Client: This site on a bacterial DUF2288 domain-containing protein mixes greasy side chains with polar groups and an aspartate. How does a nanobody cover the hydrophobic surface while satisfying its polar neighbors?

The target is: MQDIKDKLAEDIADIEWKDLIPHSQRDAIIVVTPHLDLLDVGVAIASDNTQSVQHWISESLIYKPSAQQLSNWNAQPDTKFSTLIVQPFVLVAQSD

The starting nanobody is: EVQLVESGGGLVQPGGSLRLSCAASGFTFSNSRMSWVRQAPGKGLEWIGRIGYFDFTEYNPSLKSLVTISRDNSKNTLYLQMNSLRAEDTATYYCATDLYGGGYYGMDYWGQGTTVTVSS

Computed backbone of the complex, before any changes:
Amino acid sequence: MQDIKDKLAEDIADIEWKDLIPHSQRDAIIVVTPHLDLLDVGVAIASDNTQSVQHWISESLIYKPSAQQLSNWNAQPDTKFSTLIVQPFVLVAQSD
Amino acid sequence: EVQLVESGGGLVQPGGSLRLSCAASGFTFSNSRMSWVRQAPGKGLEWIGRIGYFDFTEYNPSLKSLVTISRDNSKNTLYLQMNSLRAEDTATYYCATDLYGGGYYGMDYWGQGTTVTVSS
């Protein structure tokens, strides 16, 4: 558990949308709201904490991007995200 | 109590198609991790595929072109669509879920299975 969290923390990176587009095309992008810690969500997915993940989905705290969000980001491909890959998903939190 | 009940099996001709159903109850169905697994007579278990968070699907590469997994959250029902069936697809088909981790084949709960026979 702690070893997984430490390893995932090292994988968090700031990535521009243009470099995330391939993951969007395979429907793998999951948006994490500012109310949640990107690392905590990644750990829960990686450790199969199904209860926490189902709860966050039901509360719309993690979600697939809307068509409008994707259109906006495609139009501004230099938009930056904090990014964490937890197969098969790519978790993103928009950097303001 | 978790219950998984498969249905839709039966006799089908080679080249035919069949849709299996798995009725689920006793747990939060939406975004749960569920798999289809089959066992041919006298053989081991073969994983077919999985559906999970956000209805993301993953398939056994050898079966990917022949099967589709889907679900209807309003009916708590998981589906397996199979096409271009061949004699080697004769098997008992199981649905399974991993609610707590640590079960057989990584899954905690299994249905009783439904039998598909592909015969000319």

Consultant: All structures and binding effects here are computed, not measured. Numbering is sequential along each chain, without an antibody scheme. The binder's CDR2 loop lays Tyr53, Phe54 and Phe56 across the hydrophobic surface, CDR1 meets a target helix, and binder Arg33 and Asp98 lie near target Asp48.

Client: Were the binder to carry Arg33Tyr and Phe54Ile, how would it fare?

Consultant: Far worse than the start, by prediction. Binder Arg33 forms a salt bridge with target Asp48, and Phe54 nestles among target Ile30, Ile57, Ile62, Tyr63 and Lys64. The design gives up that charge and that ring and has no reliable pose, so either loss could be responsible.

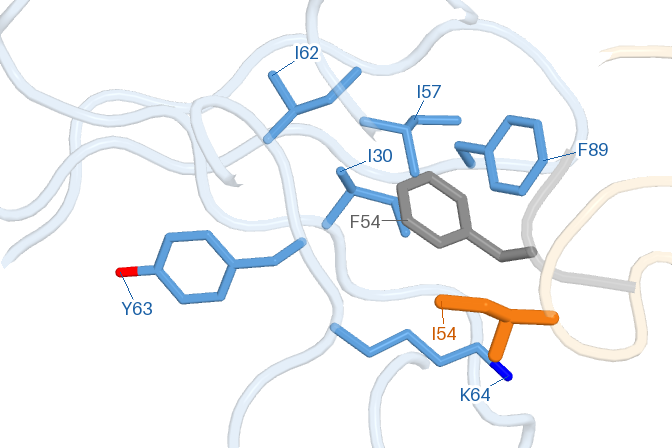
Phe54Ile is overlaid on the earlier pose, with the old side chain gray, the new one orange, and target residues including Ile30, Ile57 and Ile62 blue. Each close-up shows one of several predicted models, with close polar atoms joined by dashes; some don't hold up in repeat predictions, and the text doesn't count them.

Client: If the Ser32Leu and Phe54Tyr design were made, would it lose grip?

Consultant: Yes, its predicted grip loosens sharply, and its placement becomes uncertain. Binder Ser32 only grazes target Gln54. Leucine adds bulk there, while tyrosine may push a hydroxyl into the mostly greasy surroundings of binder position 54.

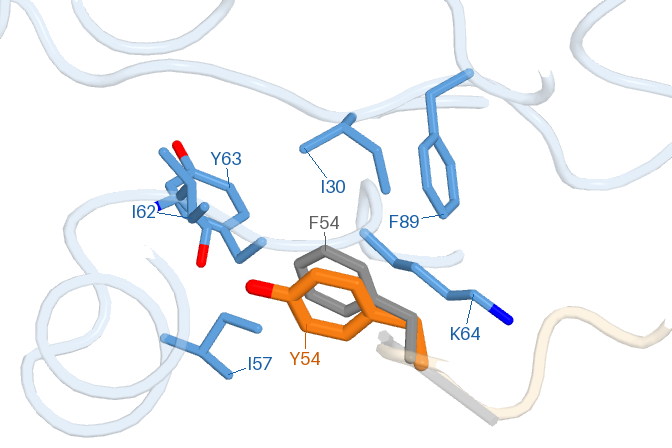
Phe54Tyr is overlaid on the earlier pose near target Ile30, Ile62 and Lys64.

Client: Would Ser30Thr with Phe54Val bind weaker or stronger?

Consultant: Much weaker, the prediction says, with no dependable pose. Binder Ser30 has a backbone hydrogen bond with target Gln54. Valine probably cannot fill the space of the Phe54 ring, though threonine may contribute to the loss.

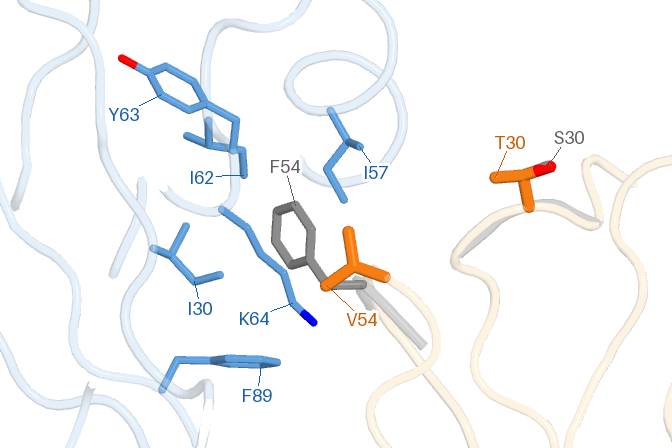
Phe54Val and Ser30Thr are overlaid on the earlier pose, with target Ile30, Ile57 and Ile62.

Client: Is Phe54Tyr with Phe56Gln an upgrade or a downgrade?

Consultant: A large predicted downgrade. Binder Phe56 rests against target Pro88 and Phe89. The substitutions bring a hydroxyl and an amide into hydrophobic contacts, and burying both is plausibly costly, but there is no trustworthy pose to check.

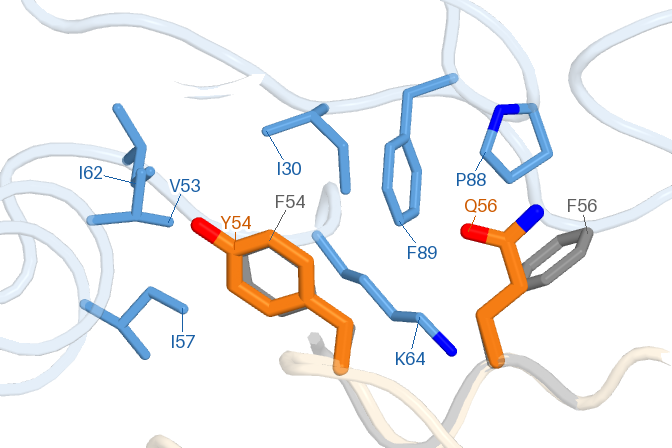
Phe54Tyr and Phe56Gln are overlaid on the earlier pose near target Ile57, Pro88 and Phe89.

Client: How would a binder carrying Arg33Ser and Tyr53Ile fare?

Consultant: It is expected to fare far worse. Binder Tyr53 hydrogen-bonds to target Thr50 and lies against Thr50, Val53, Ile57 and Phe89. Its ring and hydroxyl disappear along with the charge of binder Arg33, and no clear arrangement emerges.

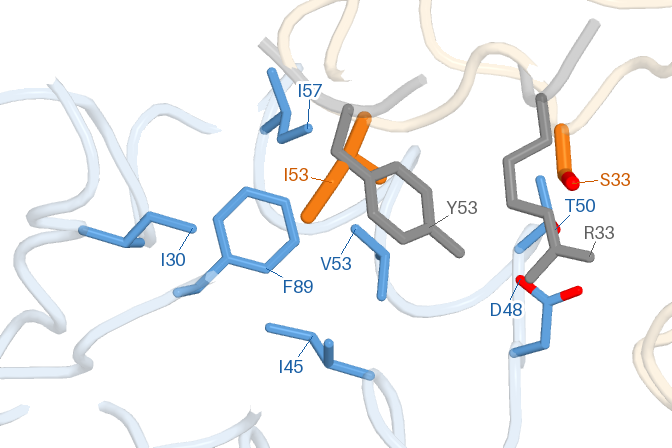
Tyr53Ile and Arg33Ser appear with target Asp48, Thr50 and Val53.

Client: Would Ser30Thr with Asn31Phe loosen the grip?

Consultant: Yes, the modelled grip loosens. Binder Asn31 touches target Ile57, whereas Phe31 also reaches Gln54 and Ser58, and binder Phe54 picks up target Phe89. However, binder positions 28 and 30 lose their backbone hydrogen bonds with target Gln54. The extra packing apparently does not repay that loss.

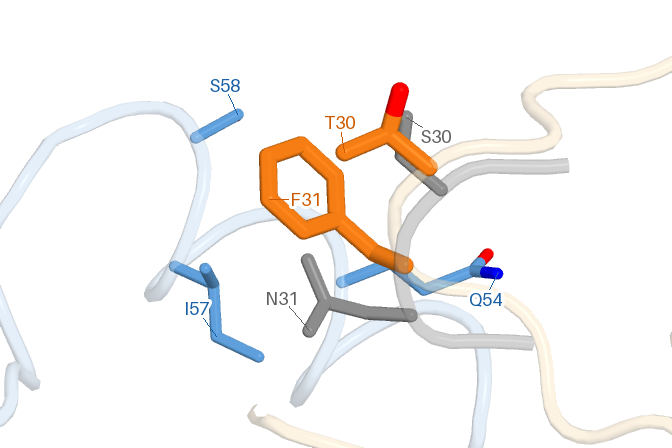
Asn31Phe and Ser30Thr appear beside target Gln54, Ile57 and Ser58.

Client: Would Ser32Met with Phe54Val bind weaker or stronger?

Consultant: Much weaker in the prediction, without a settled pose. Methionine lengthens a binder residue that hardly meets target Gln54, while valine shrinks a well-packed one. The repeated losses with different partners suggest that binder Phe54 matters.

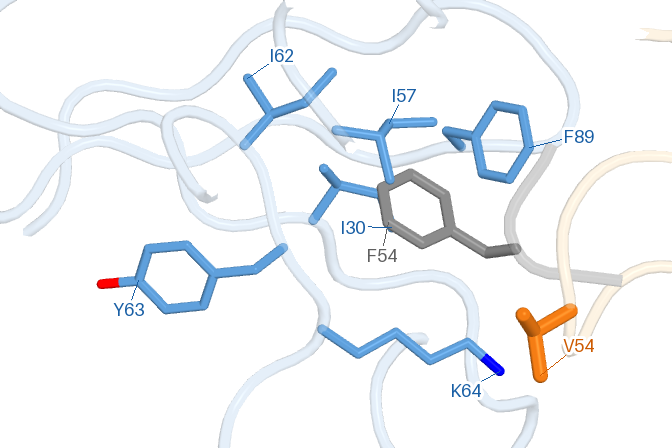
Phe54Val is overlaid on the earlier pose among target Ile30, Ile57 and Ile62.

Client: Is Asn31Asp with Tyr53Phe an upgrade or a downgrade?

Consultant: A steep computed downgrade. Aspartate puts a charge where the binder touches target Ile57, and phenylalanine removes the hydroxyl that bonds to target Thr50. With no credible pose, the two effects cannot be separated.

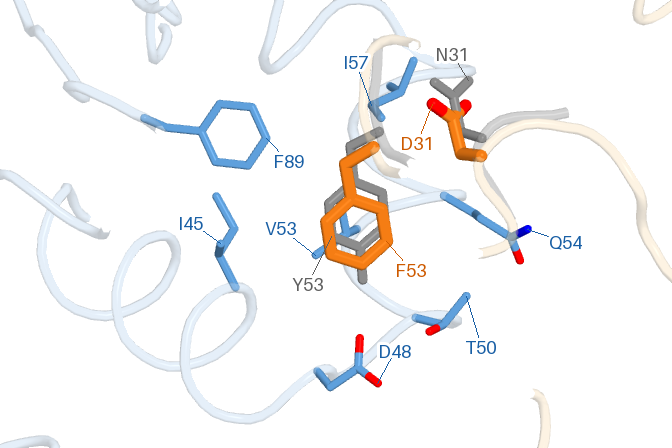
Tyr53Phe and Asn31Asp appear with target Thr50, Val53 and Ile57.

Client: Were the binder to carry Arg33Tyr and Tyr53Trp, how would it do?

Consultant: Far worse, by prediction, with its placement unresolved. Tyrosine cannot form the salt bridge with target Asp48, and tryptophan may be too broad for the space beside target Val53 and Phe89.

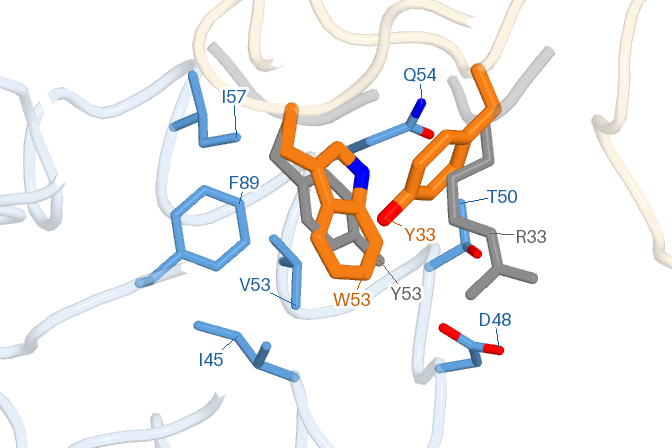
Tyr53Trp and Arg33Tyr appear with target Asp48, Val53 and Phe89.

Client: Would a design with Asn31His and Phe56Ser lose grip?

Consultant: No, its predicted grip stays about the same, so the start remains the current lead. Binder His31 keeps the contact with target Ile57, though Tyr53 loses its own. Binder Ser56 still touches target Phe89 but not Pro88, suggesting that a ring is not essential there.

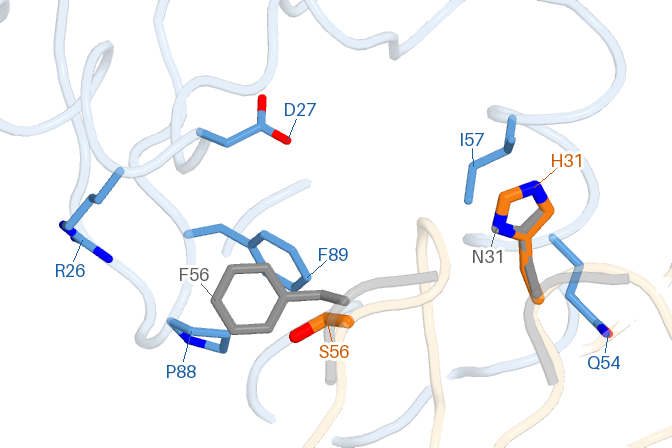
Phe56Ser and Asn31His appear with target Ile57, Pro88 and Phe89.

Client: Would Phe56Asp with Glu58Phe bind weaker or stronger?

Consultant: Much weaker, as modelled, and no firm pose results. Binder Glu58 only brushes target Pro88. Aspartate at binder position 56 would bring a charge against target Pro88 and Phe89, probably costlier than neutral serine, although the new phenylalanine could also interfere.

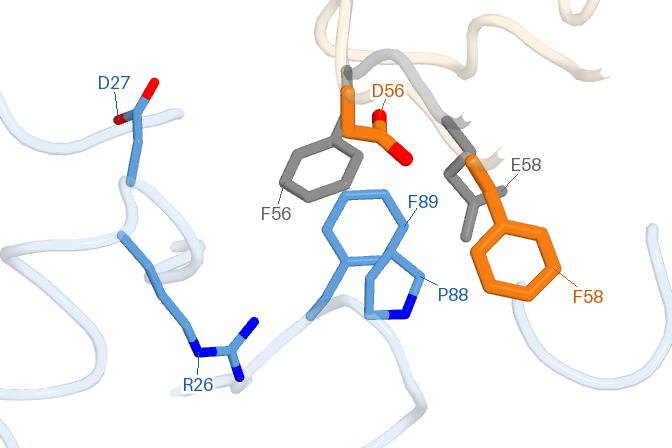
Phe56Asp and Glu58Phe appear with target Asp27, Pro88 and Phe89.

Client: Is Tyr53Leu with Phe56Tyr an upgrade or a downgrade?

Consultant: A large downgrade is predicted, with no reliable placement. Tyrosine preserves the ring facing target Pro88, while leucine removes the one facing target Thr50 and Val53. Hydrophobicity alone may not suffice at binder position 53.

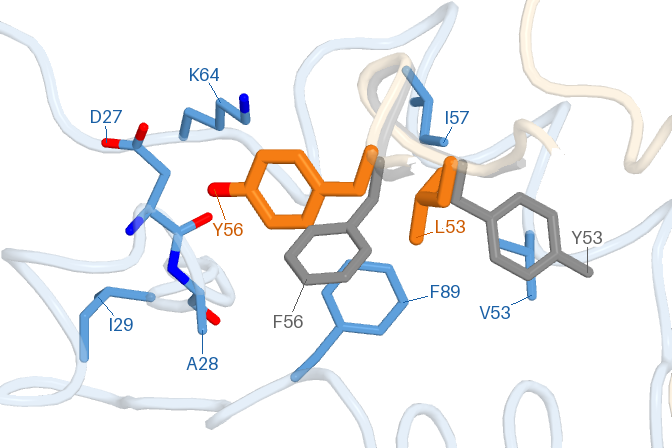
Tyr53Leu and Phe56Tyr are overlaid on the earlier pose near target Val53, Ile57 and Phe89.

Client: How would the binder fare with Asn31Met and Arg33His?

Consultant: Far worse, as computed. Methionine lengthens the side chain beside target Ile57, and mostly neutral histidine is unlikely to preserve the salt bridge with target Asp48. The pose is too uncertain to show which matters.

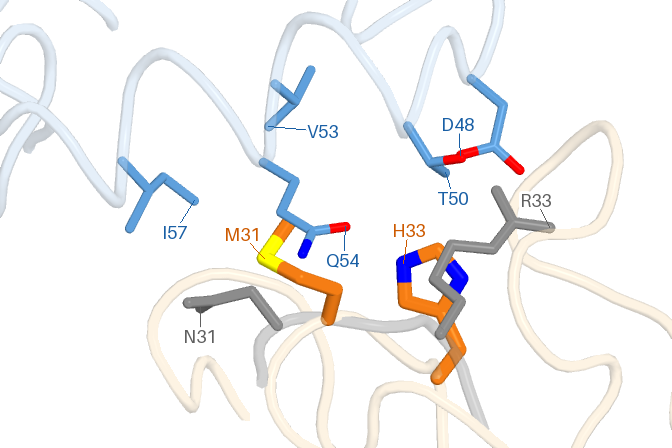
Asn31Met and Arg33His appear with target Asp48, Gln54 and Ile57.

Client: If the Arg33Val and Phe56Tyr design were made, would it lose grip?

Consultant: No, its predicted grip tightens, and it becomes the current lead. Binder Tyr56 keeps the packing against target Pro88 and Phe89. Binder Val33 merely skims target Thr50, the salt bridge is gone, and binder Tyr53 loses its hydrogen bond. These contacts do not explain the gain, but that salt bridge is evidently dispensable.

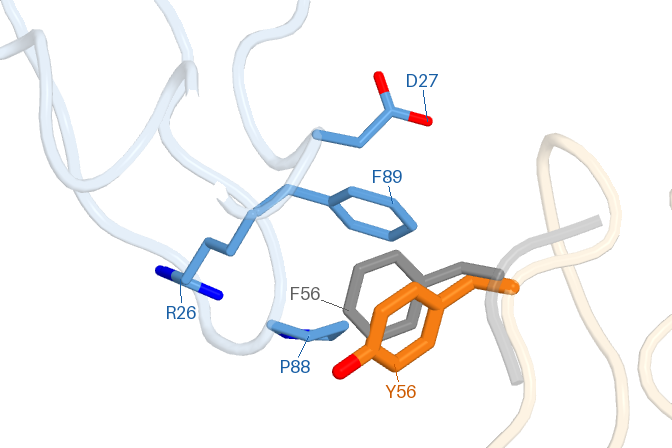
Phe56Tyr appears beside target Arg26, Asp27, Pro88 and Phe89.

Client: Would Phe29Leu with Tyr56Arg bind weaker or stronger than this lead?

Consultant: Much weaker, by prediction, with no convincing pose. Arginine brings a charge to the contact with target Pro88 and Phe89. Binder Phe29 has no lasting target contact, but replacing it might disturb the shape of CDR1.

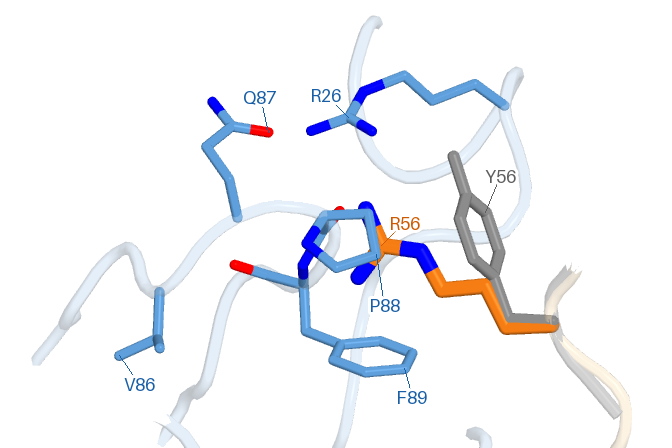
Tyr56Arg is overlaid on the earlier pose near target Arg26, Pro88 and Phe89.

Client: Is Tyr53Phe with Tyr56Phe an upgrade or a downgrade?

Consultant: Neither; it is a predicted sideways move, and the current lead stays. Binder Phe53 trades target Ile57 for Asp48, while Phe56 adds target Asp27, Ala28 and Lys64. Binder Arg50 gains a salt bridge with target Asp48, but binder Leu99 loses a backbone hydrogen bond with target Thr50. The changes may cancel.

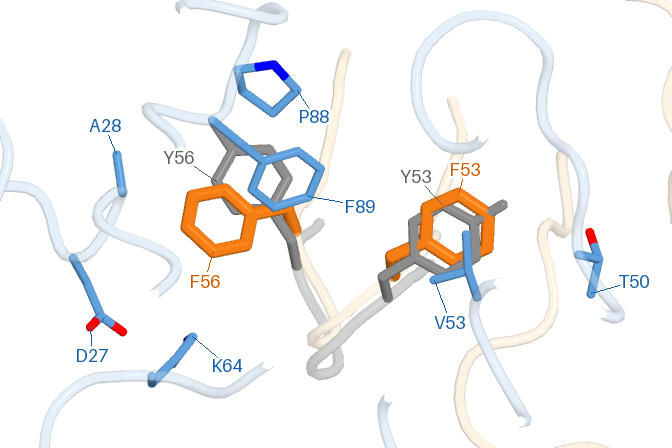
Tyr53Phe and Tyr56Phe appear with target Thr50, Lys64 and Phe89.

Client: Were the binder to carry Tyr53Phe and Asp98Thr, how would it fare?

Consultant: Better, by prediction, and both substitutions join the current lead. Binder Asp98 sits near the like charge of target Asp48, whereas neutral Thr98 makes a backbone hydrogen bond with target Thr50. Binder Phe53 leaves target Ile57 and Phe89 and, like Val33, now touches Asp48. Binder Arg50 forms a salt bridge with that aspartate, and binder Tyr100 hydrogen-bonds to target Gln51. Relief of repulsion is a plausible reason, though neither substitution is tested alone.

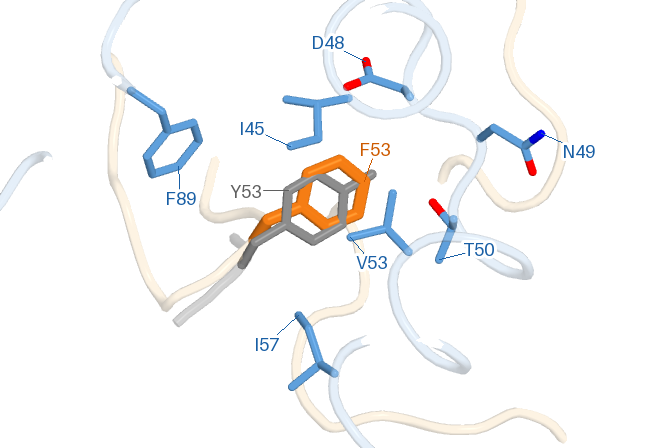
Tyr53Phe appears among target Ile45, Asp48, Thr50 and Val53.

Client: If the Phe53Ile and Tyr56Ile design were made, would it lose grip?

Consultant: Yes, its predicted grip loosens greatly, and its placement is in doubt. In the current lead, binder Phe53 covers target Ile45, Asp48, Thr50 and Val53, and binder Tyr56 leans on target Pro88 and Phe89. Isoleucine is hydrophobic but smaller and branched, so two of them probably cannot cover the surface that the two flat rings do.

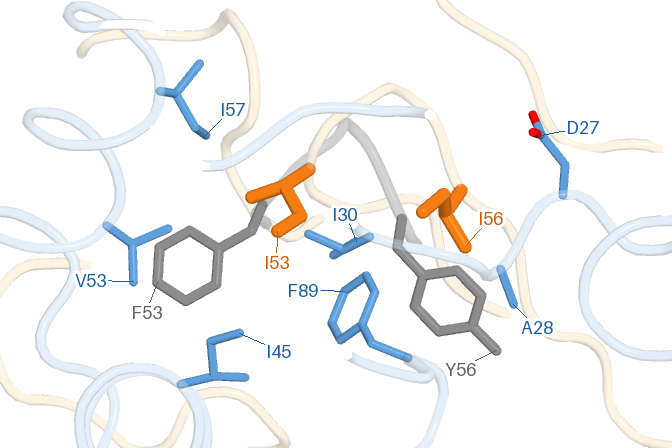
Phe53Ile and Tyr56Ile appear with target Ile45, Val53, Ile57 and Phe89.

Client: Would Thr57Glu with Tyr104Gly bind weaker or stronger than the current lead?

Consultant: Stronger, as computed, and both substitutions are kept. Neither binder position steadily touches the target before or after. New backbone-to-backbone hydrogen bonds join binder Leu99 to target Gln51 and binder Gly102 to target Ser47. Glycine may let CDR3 settle closer, but glutamate could contribute too.

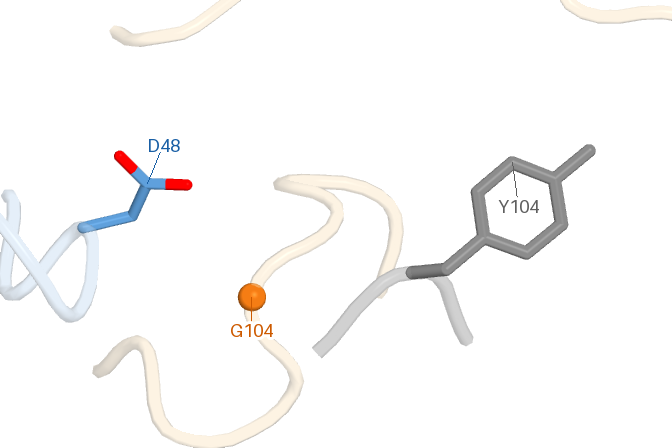
Tyr104Gly appears with target Asp48, with the old binder overlaid on the new pose.

Client: Which design comes out best overall?

Consultant: That last one, which is predicted to bind far better than the start and has a confidently modelled interface. It carries Arg33Val, Tyr53Phe, Phe56Tyr, Thr57Glu, Asp98Thr and Tyr104Gly.

Its sequence is: EVQLVESGGGLVQPGGSLRLSCAASGFTFSNSVMSWVRQAPGKGLEWIGRIGFFDYEEYNPSLKSLVTISRDNSKNTLYLQMNSLRAEDTATYYCATTLYGGGGYGMDYWGQGTTVTVSS

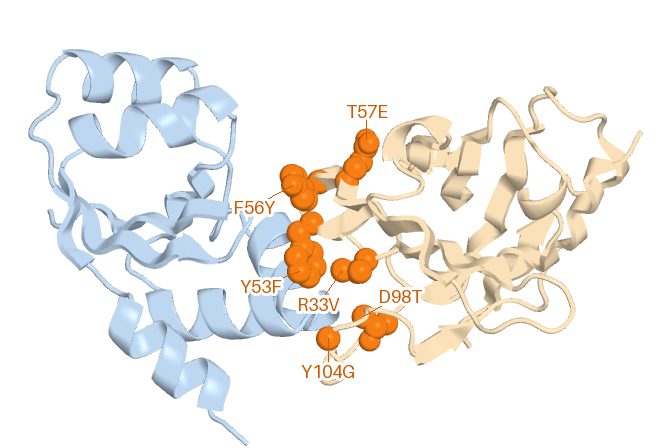
The whole final complex shows the target in pale blue and the binder in pale orange, with side chains that differ from the start as orange spheres.

Client: So what does this target want from a binder?

Consultant: The predictions favor an aromatic CDR2 over the hydrophobic surface. Binder position 54 appears to need phenylalanine, since every design replacing it fares far worse. Position 53 accepts phenylalanine or tyrosine, while designs with isoleucine, leucine or tryptophan there do poorly. Position 56 suits tyrosine or phenylalanine against target Pro88 and Phe89 and tolerates serine, but charged residues, glutamine and isoleucine appear there only in losing designs.

Around target Asp48, the predictions favor binder Arg50 as the salt-bridge partner, compact valine at binder position 33, and neutral threonine instead of a like charge at 98. They also favor preserving the backbone hydrogen bonds from binder Thr28 and Ser30 to target Gln54, and letting the CDR3 backbone pair with target Ser47, Asp48, Thr50 and Gln51. Because the substitutions all come in pairs, each preference at a single position remains an inference.